A protein surface that mixes acidic and nonpolar side chains poses a chemical problem: a binder must cover the hydrocarbon without stranding carboxylates away from water or hydrogen-bond partners. The largely helical site considered here, on a PRD domain-containing protein from Streptobacillus, presented this mixture to a nanobody (VHH). All structures and outcomes were computed predictions of the interface, not measurements.

Target sequence: MENLKMRVDILKQAGVIDENISSNVLKVIDMFKDKYNISLNEENGSMLVTHLTMMLKRMRDGESINPLESEELEELKTFTVYENAKDIYSKIEESINQKIDENEHGFMMTHLVTLLGGN

Starting nanobody: QVQLQESGGGLVQPGGSLRLSCAASGLSISINPVSWYRQAPGKERELVATTGLLGRSTQYADSVKGRFTISRDNAKNTVSLQMNSLKPEDTAVYYCNLRTYIAGVTTDYWGQGTQVTVSS

Folding the sequences together gives this model.
Amino acid sequence: MENLKMRVDILKQAGVIDENISSNVLKVIDMFKDKYNISLNEENGSMLVTHLTMMLKRMRDGESINPLESEELEELKTFTVYENAKDIYSKIEESINQKIDENEHGFMMTHLVTLLGGN
Amino acid sequence: QVQLQESGGGLVQPGGSLRLSCAASGLSISINPVSWYRQAPGKERELVATTGLLGRSTQYADSVKGRFTISRDNAKNTVSLQMNSLKPEDTAVYYCNLRTYIAGVTTDYWGQGTQVTVSS
């Protein structure tokens, strides 16, 4: 957890992200621990936190990405943890007080399903 | 540096079998789709098989369905293509492709290819 928070602070200090983005990423990291007893670290959380950080930067800047392909989205729905991942996705939106752009949805859900053990 | 190394190609008679392997280094395949493509002389590169980003789904070109099987081993960071009932028209260079979505950026990595020759 401390290593990921340090990376977020380094990105802020380097000017890659601003205070608002940094603060929201830290809130999400804390939400995982506080609500789900999940301590994000470099092994389980690096890709999720990196995507979240760059996603928030894109949303601030009005930028968009190509969404995950439909077939890959359907793969995610076959996992038993998919409904739990959907709940966490909503809690992330609450933590950052904004809706996640629809083109980001599949990538965020991929990271959440992976985090929950992909079953 | 991300590298993909194909192996397992060779010369085989019609009806024979080969197993191709793609070993990835420098990047994990764990949440990334991996595909096999092939290119015959004078033809465009075509998709043969894809394993989905989490490895639960697979897709195949119609010309290989029922004969080829793609499989993934995330622990070994490898993807394999089992090719059964080979035909002369399967003769091609076979390429491994890793597509990544790191931080929302789509990048394609390619191997150097492995030759499969089915002698009629």

Residues are numbered sequentially along each chain, not by an antibody convention. In the starting design, which was the first running best, the backbone of CDR2 residues 53–56 hydrogen-bonded to target E75. CDR3 residues 101–104 reached target M47, H51, M54, R58, L68, E72 and F107. Substitutions always refer to the binder.

## Candidate 1

Modeling suggested that, upon G52S/L53I in CDR2, the binder lost much of its affinity. G52 had grazed target E75, while L53 had rested against target E72 and T110. The variant could not be placed reliably on the target, so no new contacts explained why a small hydroxyl side chain and a leucine isomer fared so poorly.

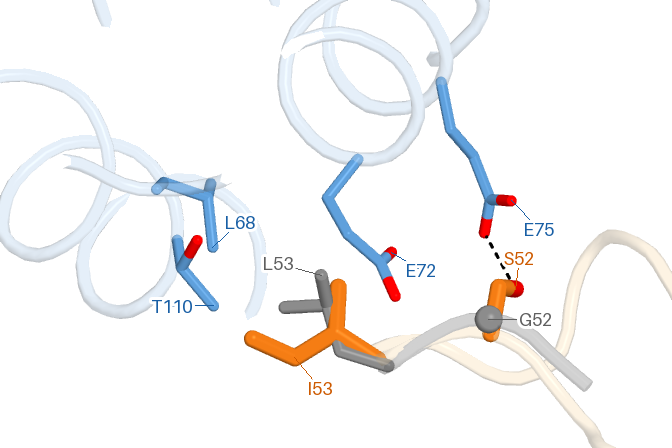
G52S and L53I near target L68, E72, E75 and T110, with old side chains gray, new ones orange and target residues blue. Dashes in these pictures mark polar contacts in a single prediction; some don't hold up in repeat predictions, and the text doesn't count them.

## Candidate 2

The affinity conferred by L54I/G104R was predicted to trail far behind that of the running best. L54 had contacted the nonpolar target residues L76 and F79, and the G104 backbone had hydrogen-bonded to target H51. No dependable complex emerged. Altered branching in CDR2 or the loss of a flexible CDR3 glycine could have been responsible.

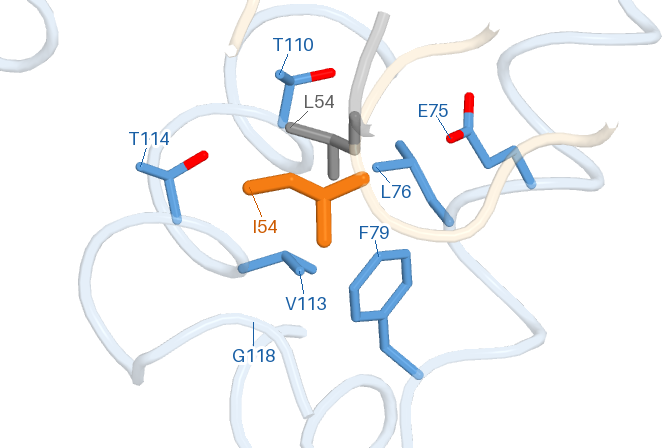
L54I, overlaid on the earlier pose, near target E75, L76, F79 and V113.

## Candidate 3

L53F/A103L was predicted to be highly unfavorable for binding. Both substitutions enlarged nonpolar side chains already at the interface: L53 beside target E72 and T110, and CDR3 residue A103 beside target M54. The binding geometry became uncertain, leaving crowding a possible but unconfirmed cause.

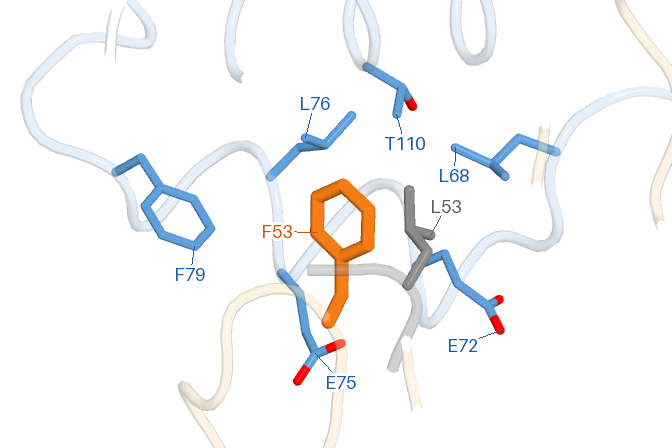
L53F among target L68, E72, E75, L76 and T110.

## Candidate 4

S30R/S57R/I102L probably left the binder binding much less tightly, according to the model. CDR1 residue S30 had lacked a stable contact, while S57 had touched target E75 and I102 target M47. Arginine might seem suited to an acidic surface, but the variant had no well-defined placement in which to assess salt bridges.

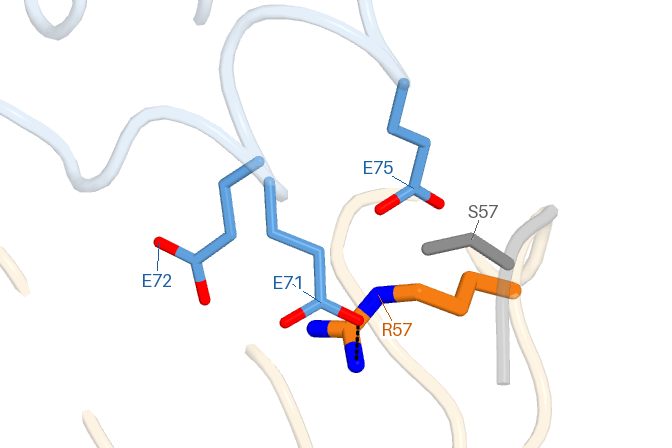
S57R near target E71, E72 and E75.

## Candidate 5

I31T/G52S/L53F was predicted to make the binder bind far worse. S52 donated a hydrogen bond to target E75, and F53 added contacts with target L68, E75 and L76. Binder L54 also settled against E75.

However, T31 kept only a faint contact with target T114, where I31 had also brushed M47 and H111. Binder R56 lost its packing against target T78, and binder S57 its contact with E75. The larger ring may have displaced neighboring residues, although its effect was not isolated.

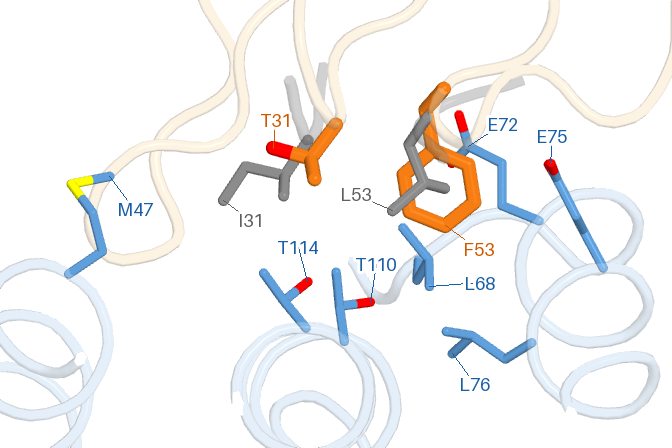
L53F and I31T with target M47, L68, E72, E75, L76, T110 and T114.

## Candidate 6

Next to the running best, the S57D/Y101K variant was expected to bind far worse. S57D put a negative charge at a position that had touched target E75. Y101K removed a ring that had lain against target L68, E72 and F107, along with its hydrogen bond to E72. Charge repulsion and lost aromatic packing were both plausible, but no reliable complex was available to distinguish them.

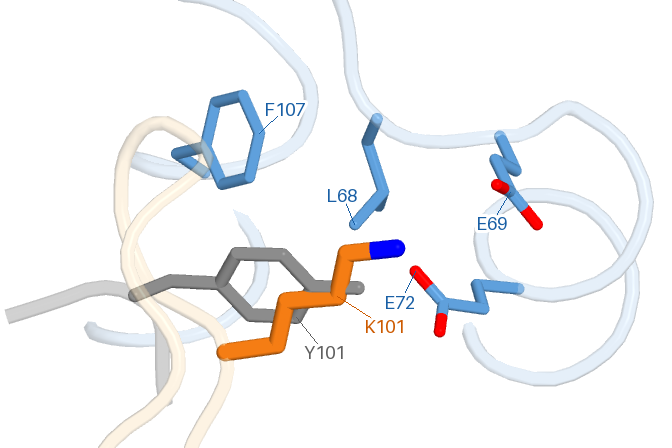
Y101K near target L68, E69, E72 and F107.

## Candidate 7

Modeling suggested that, upon I31V/L53D/Y101K, the binder suffered a large loss of affinity. I31V shortened a side chain at the fringe of the interface, and Y101K again removed the ring beside target F107. L53D introduced a carboxylate where leucine had adjoined target E72, which could be repulsive. The variant's position on the target remained unresolved.

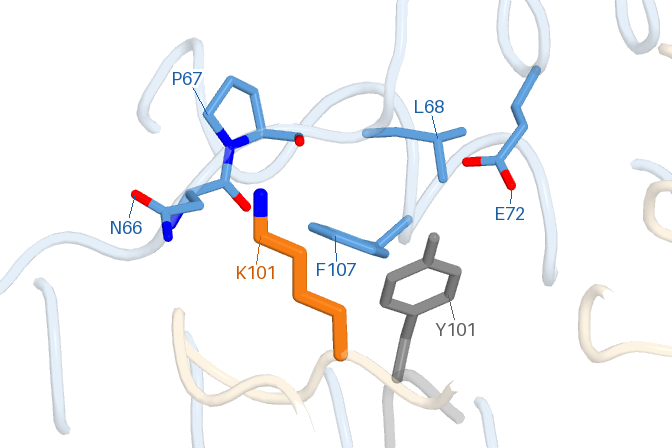
Y101K, overlaid on the earlier pose, near target L68, E72 and F107.

## Candidate 8

The affinity conferred by P33I/G52S/S57F was predicted to exceed that of the running best. In CDR1, I33 lay against target E72, which proline had only grazed. S52 hydrogen-bonded to target E75, and F57 extended the contact at position 57 from E75 to T78. The binder's L53 backbone gained a hydrogen bond to E72. Binder L54 gained contact with E75 but lost L76, and binder Y101 lost its interactions with E72.

The combination plausibly worked by covering the hydrocarbon stems of the glutamates while supplying donors to their carboxylates. G52S had also appeared in candidates 1 and 5, so it was not sufficient in every context. All three substitutions were carried forward.

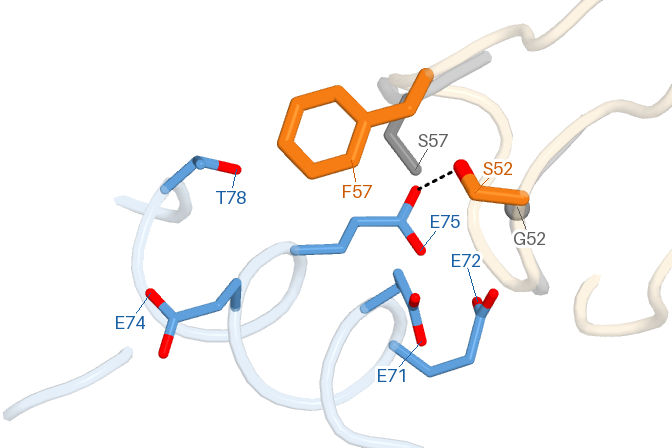
S57F and G52S near target E72, E74, E75 and T78.

## Candidate 9

S52F/Q59M/A103P was predicted to be strongly unfavorable for binding. S52F removed the hydroxyl bonded to target E75, and Q59M altered a CDR2 residue only marginally in contact with target E71. A103P constrained the backbone at a position that had hydrogen-bonded to target R58. Either the lost donor or the rigidified loop might have mattered, but no trustworthy complex was obtained.

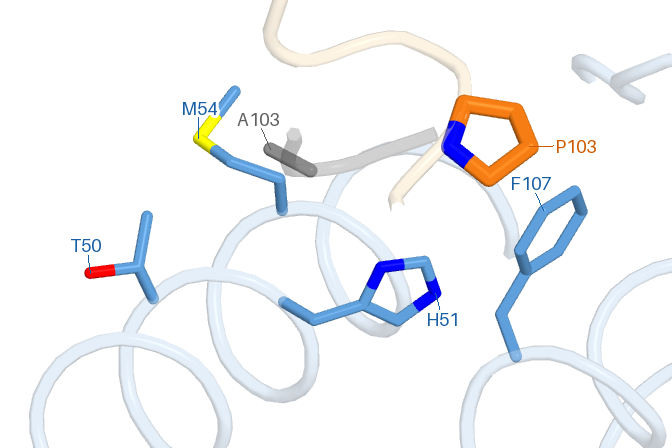
A103P, overlaid on the earlier pose, near target T50, H51, M54 and F107.

## Candidate 10

L53I/Y101F probably left the binder binding more tightly, as modeled. I53 gave up leucine's contact with target L68 but kept E72 and T110, as well as the backbone hydrogen bonds to E72 and E75. F101 remained against target F107, shedding a hydroxyl that no longer bonded to E72. Binder L54 newly reached target T110 and V113, and binder F57 reached E74, suggesting closer seating of CDR2.

Both substitutions were carried forward. The binder now held both G52S and L53I, the pair from candidate 1, indicating that their effect depended on the surrounding sequence.

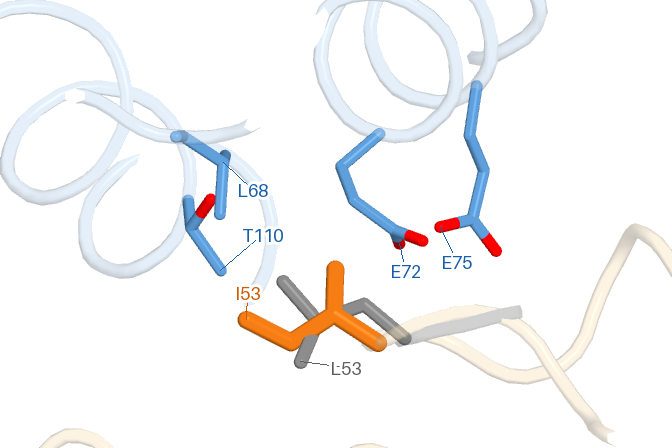
L53I with target L68, E72, E75 and T110.

## Candidate 11

R56I/F57R was predicted to make the binder bind much worse. R56 had lain along target E75, T78 and F79 and hydrogen-bonded to both the side chain and backbone of T78. Isoleucine has neither the reach nor the side-chain donors of arginine. F57R also removed the ring covering target E74, E75 and T78. The variant lacked a credible docked arrangement, so nothing showed that the relocated arginine could compensate.

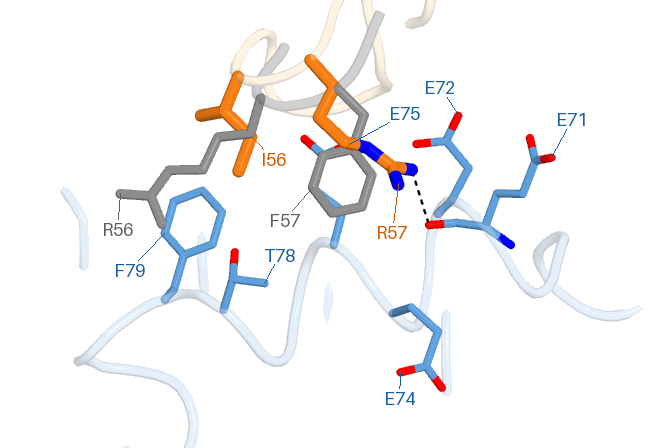
R56I and F57R near target E74, E75, T78 and F79.

## Candidate 12

Next to the running best, the S30I/N32S variant was predicted to bind better. Neither CDR1 position had made a persistent contact. Afterward, I30 only brushed target M47 and T114, and S32 still made none. The clearer change was at the unchanged binder residue I31, which now sat against target T110 and H111. The benefit may therefore have been indirect, through repositioning of the loop. Both substitutions were carried forward.

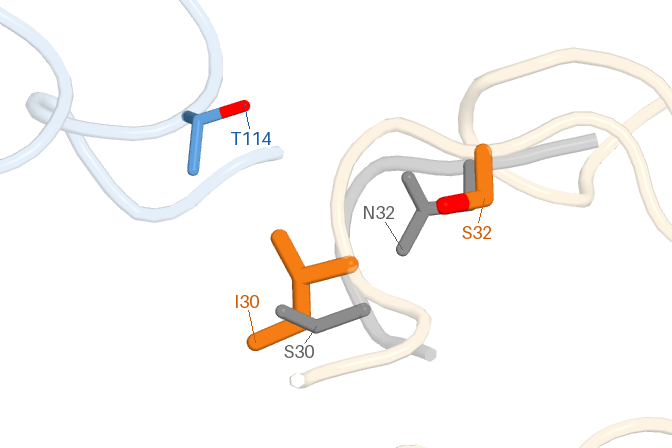
S30I and N32S with target T114.

## Candidate 13

Modeling suggested that, upon R56N/G104H, the binder's affinity fell sharply. Asparagine can donate hydrogen bonds, but it may have been too short to reproduce arginine's contacts with target T78 and F79. Histidine added a ring where G104 had lightly touched target H51, R58 and I65. The complex was too uncertain to separate these effects.

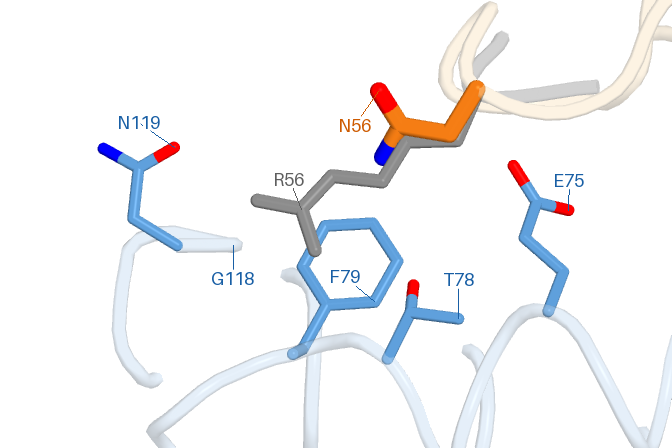
R56N, overlaid on the earlier pose, near target E75, T78 and F79.

## Candidate 14

The affinity conferred by I53R/G55R was predicted to fall far below that of the running best. The backbone at both positions had hydrogen-bonded to target E75, and I53 had also contacted target E72 and T110. No reliable binding mode was found. Despite their complementary charge, the long side chains may have disrupted the turn that presented this backbone to E75.

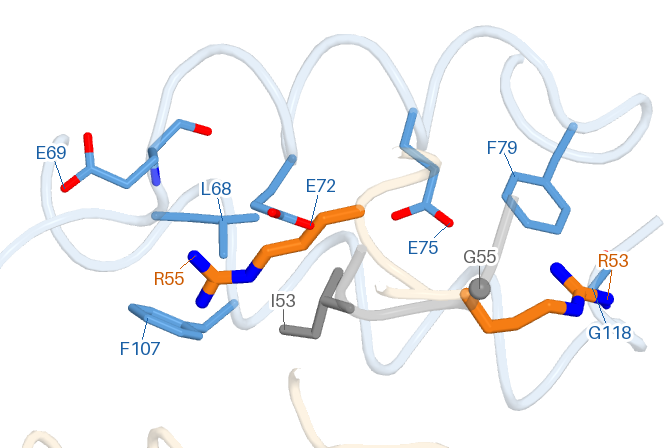
I53R and G55R, overlaid on the earlier pose, near target E72, E75 and F79.

## Candidate 15

I53V/R56K/G104Y was predicted to be very unfavorable for binding. Valine shortened the side chain facing target E72 and T110. Lysine kept the charge beside target T78 but lacked arginine's flat, multi-donor guanidinium group. Tyrosine added bulk at a position near target H51 and R58. With no convincing placement of the variant, neither conservative substitution could be judged apart from G104Y.

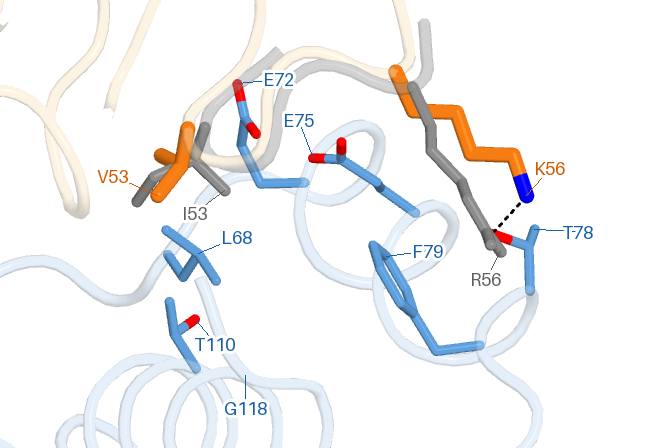
R56K and I53V near target E72, E75, T78, F79 and T110.

## Candidate 16

S52L/L54I/F57L probably left the binder binding far less tightly in the model. L52 leaned against target E72 and E75 but could not replace serine's hydrogen bond to E75. I54 kept most of leucine's contacts but lost target T110. L57 gained a backbone hydrogen bond to E75 while losing E74 and T78. Reduced nonpolar coverage and the missing hydroxyl likely outweighed the new contacts.

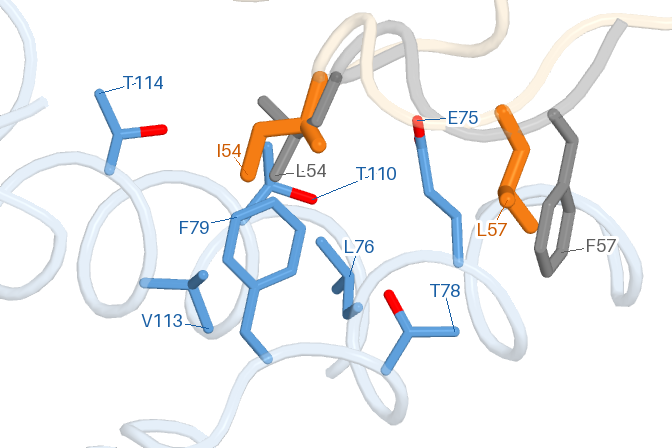
L54I and F57L with target E75, L76, T78, F79, T110 and V113.

## Final design

Candidate 12 was the best overall, carrying S30I/N32S/P33I/G52S/L53I/S57F/Y101F. It was predicted to bind far better than the starting design, and its interface was modeled with confidence.

Final nanobody: QVQLQESGGGLVQPGGSLRLSCAASGLSIIISIVSWYRQAPGKERELVATTSILGRFTQYADSVKGRFTISRDNAKNTVSLQMNSLKPEDTAVYYCNLRTFIAGVTTDYWGQGTQVTVSS

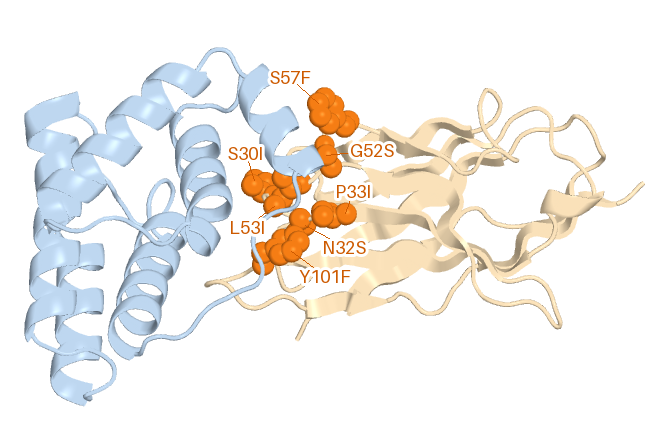
The final complex, with the target pale blue, the binder pale orange and side chains that differ from the start as orange spheres.

## What the predictions favor

The predictions favored a binder that surrounds target E75 with hydrogen-bond donors: the S52 hydroxyl and the backbone of residues 53–56, including glycine at 55. Binder R56 appeared well suited to target T78 and F79, combining reach with hydrogen bonds to T78.

Around this polar center, they favored nonpolar side chains of particular shapes. Binder I53 met target E72 and T110, L54 covered L76, F79, T110 and V113, and F57 covered E74, E75 and T78. In CDR1, I31 met target M47, T110, H111 and T114, and I33 met E72. In CDR3, an aromatic residue at 101 faced target F107, while the small A103 met M54 and bonded to R58 through its backbone.

The predictions disfavored variants that added charge of either sign at 53 or 57, put lysine at 101, replaced R56, G55, L54 or A103, or placed bulky residues at 52 or 104. Because every candidate combined substitutions, these preferences apply to combinations and are only tentative for individual positions.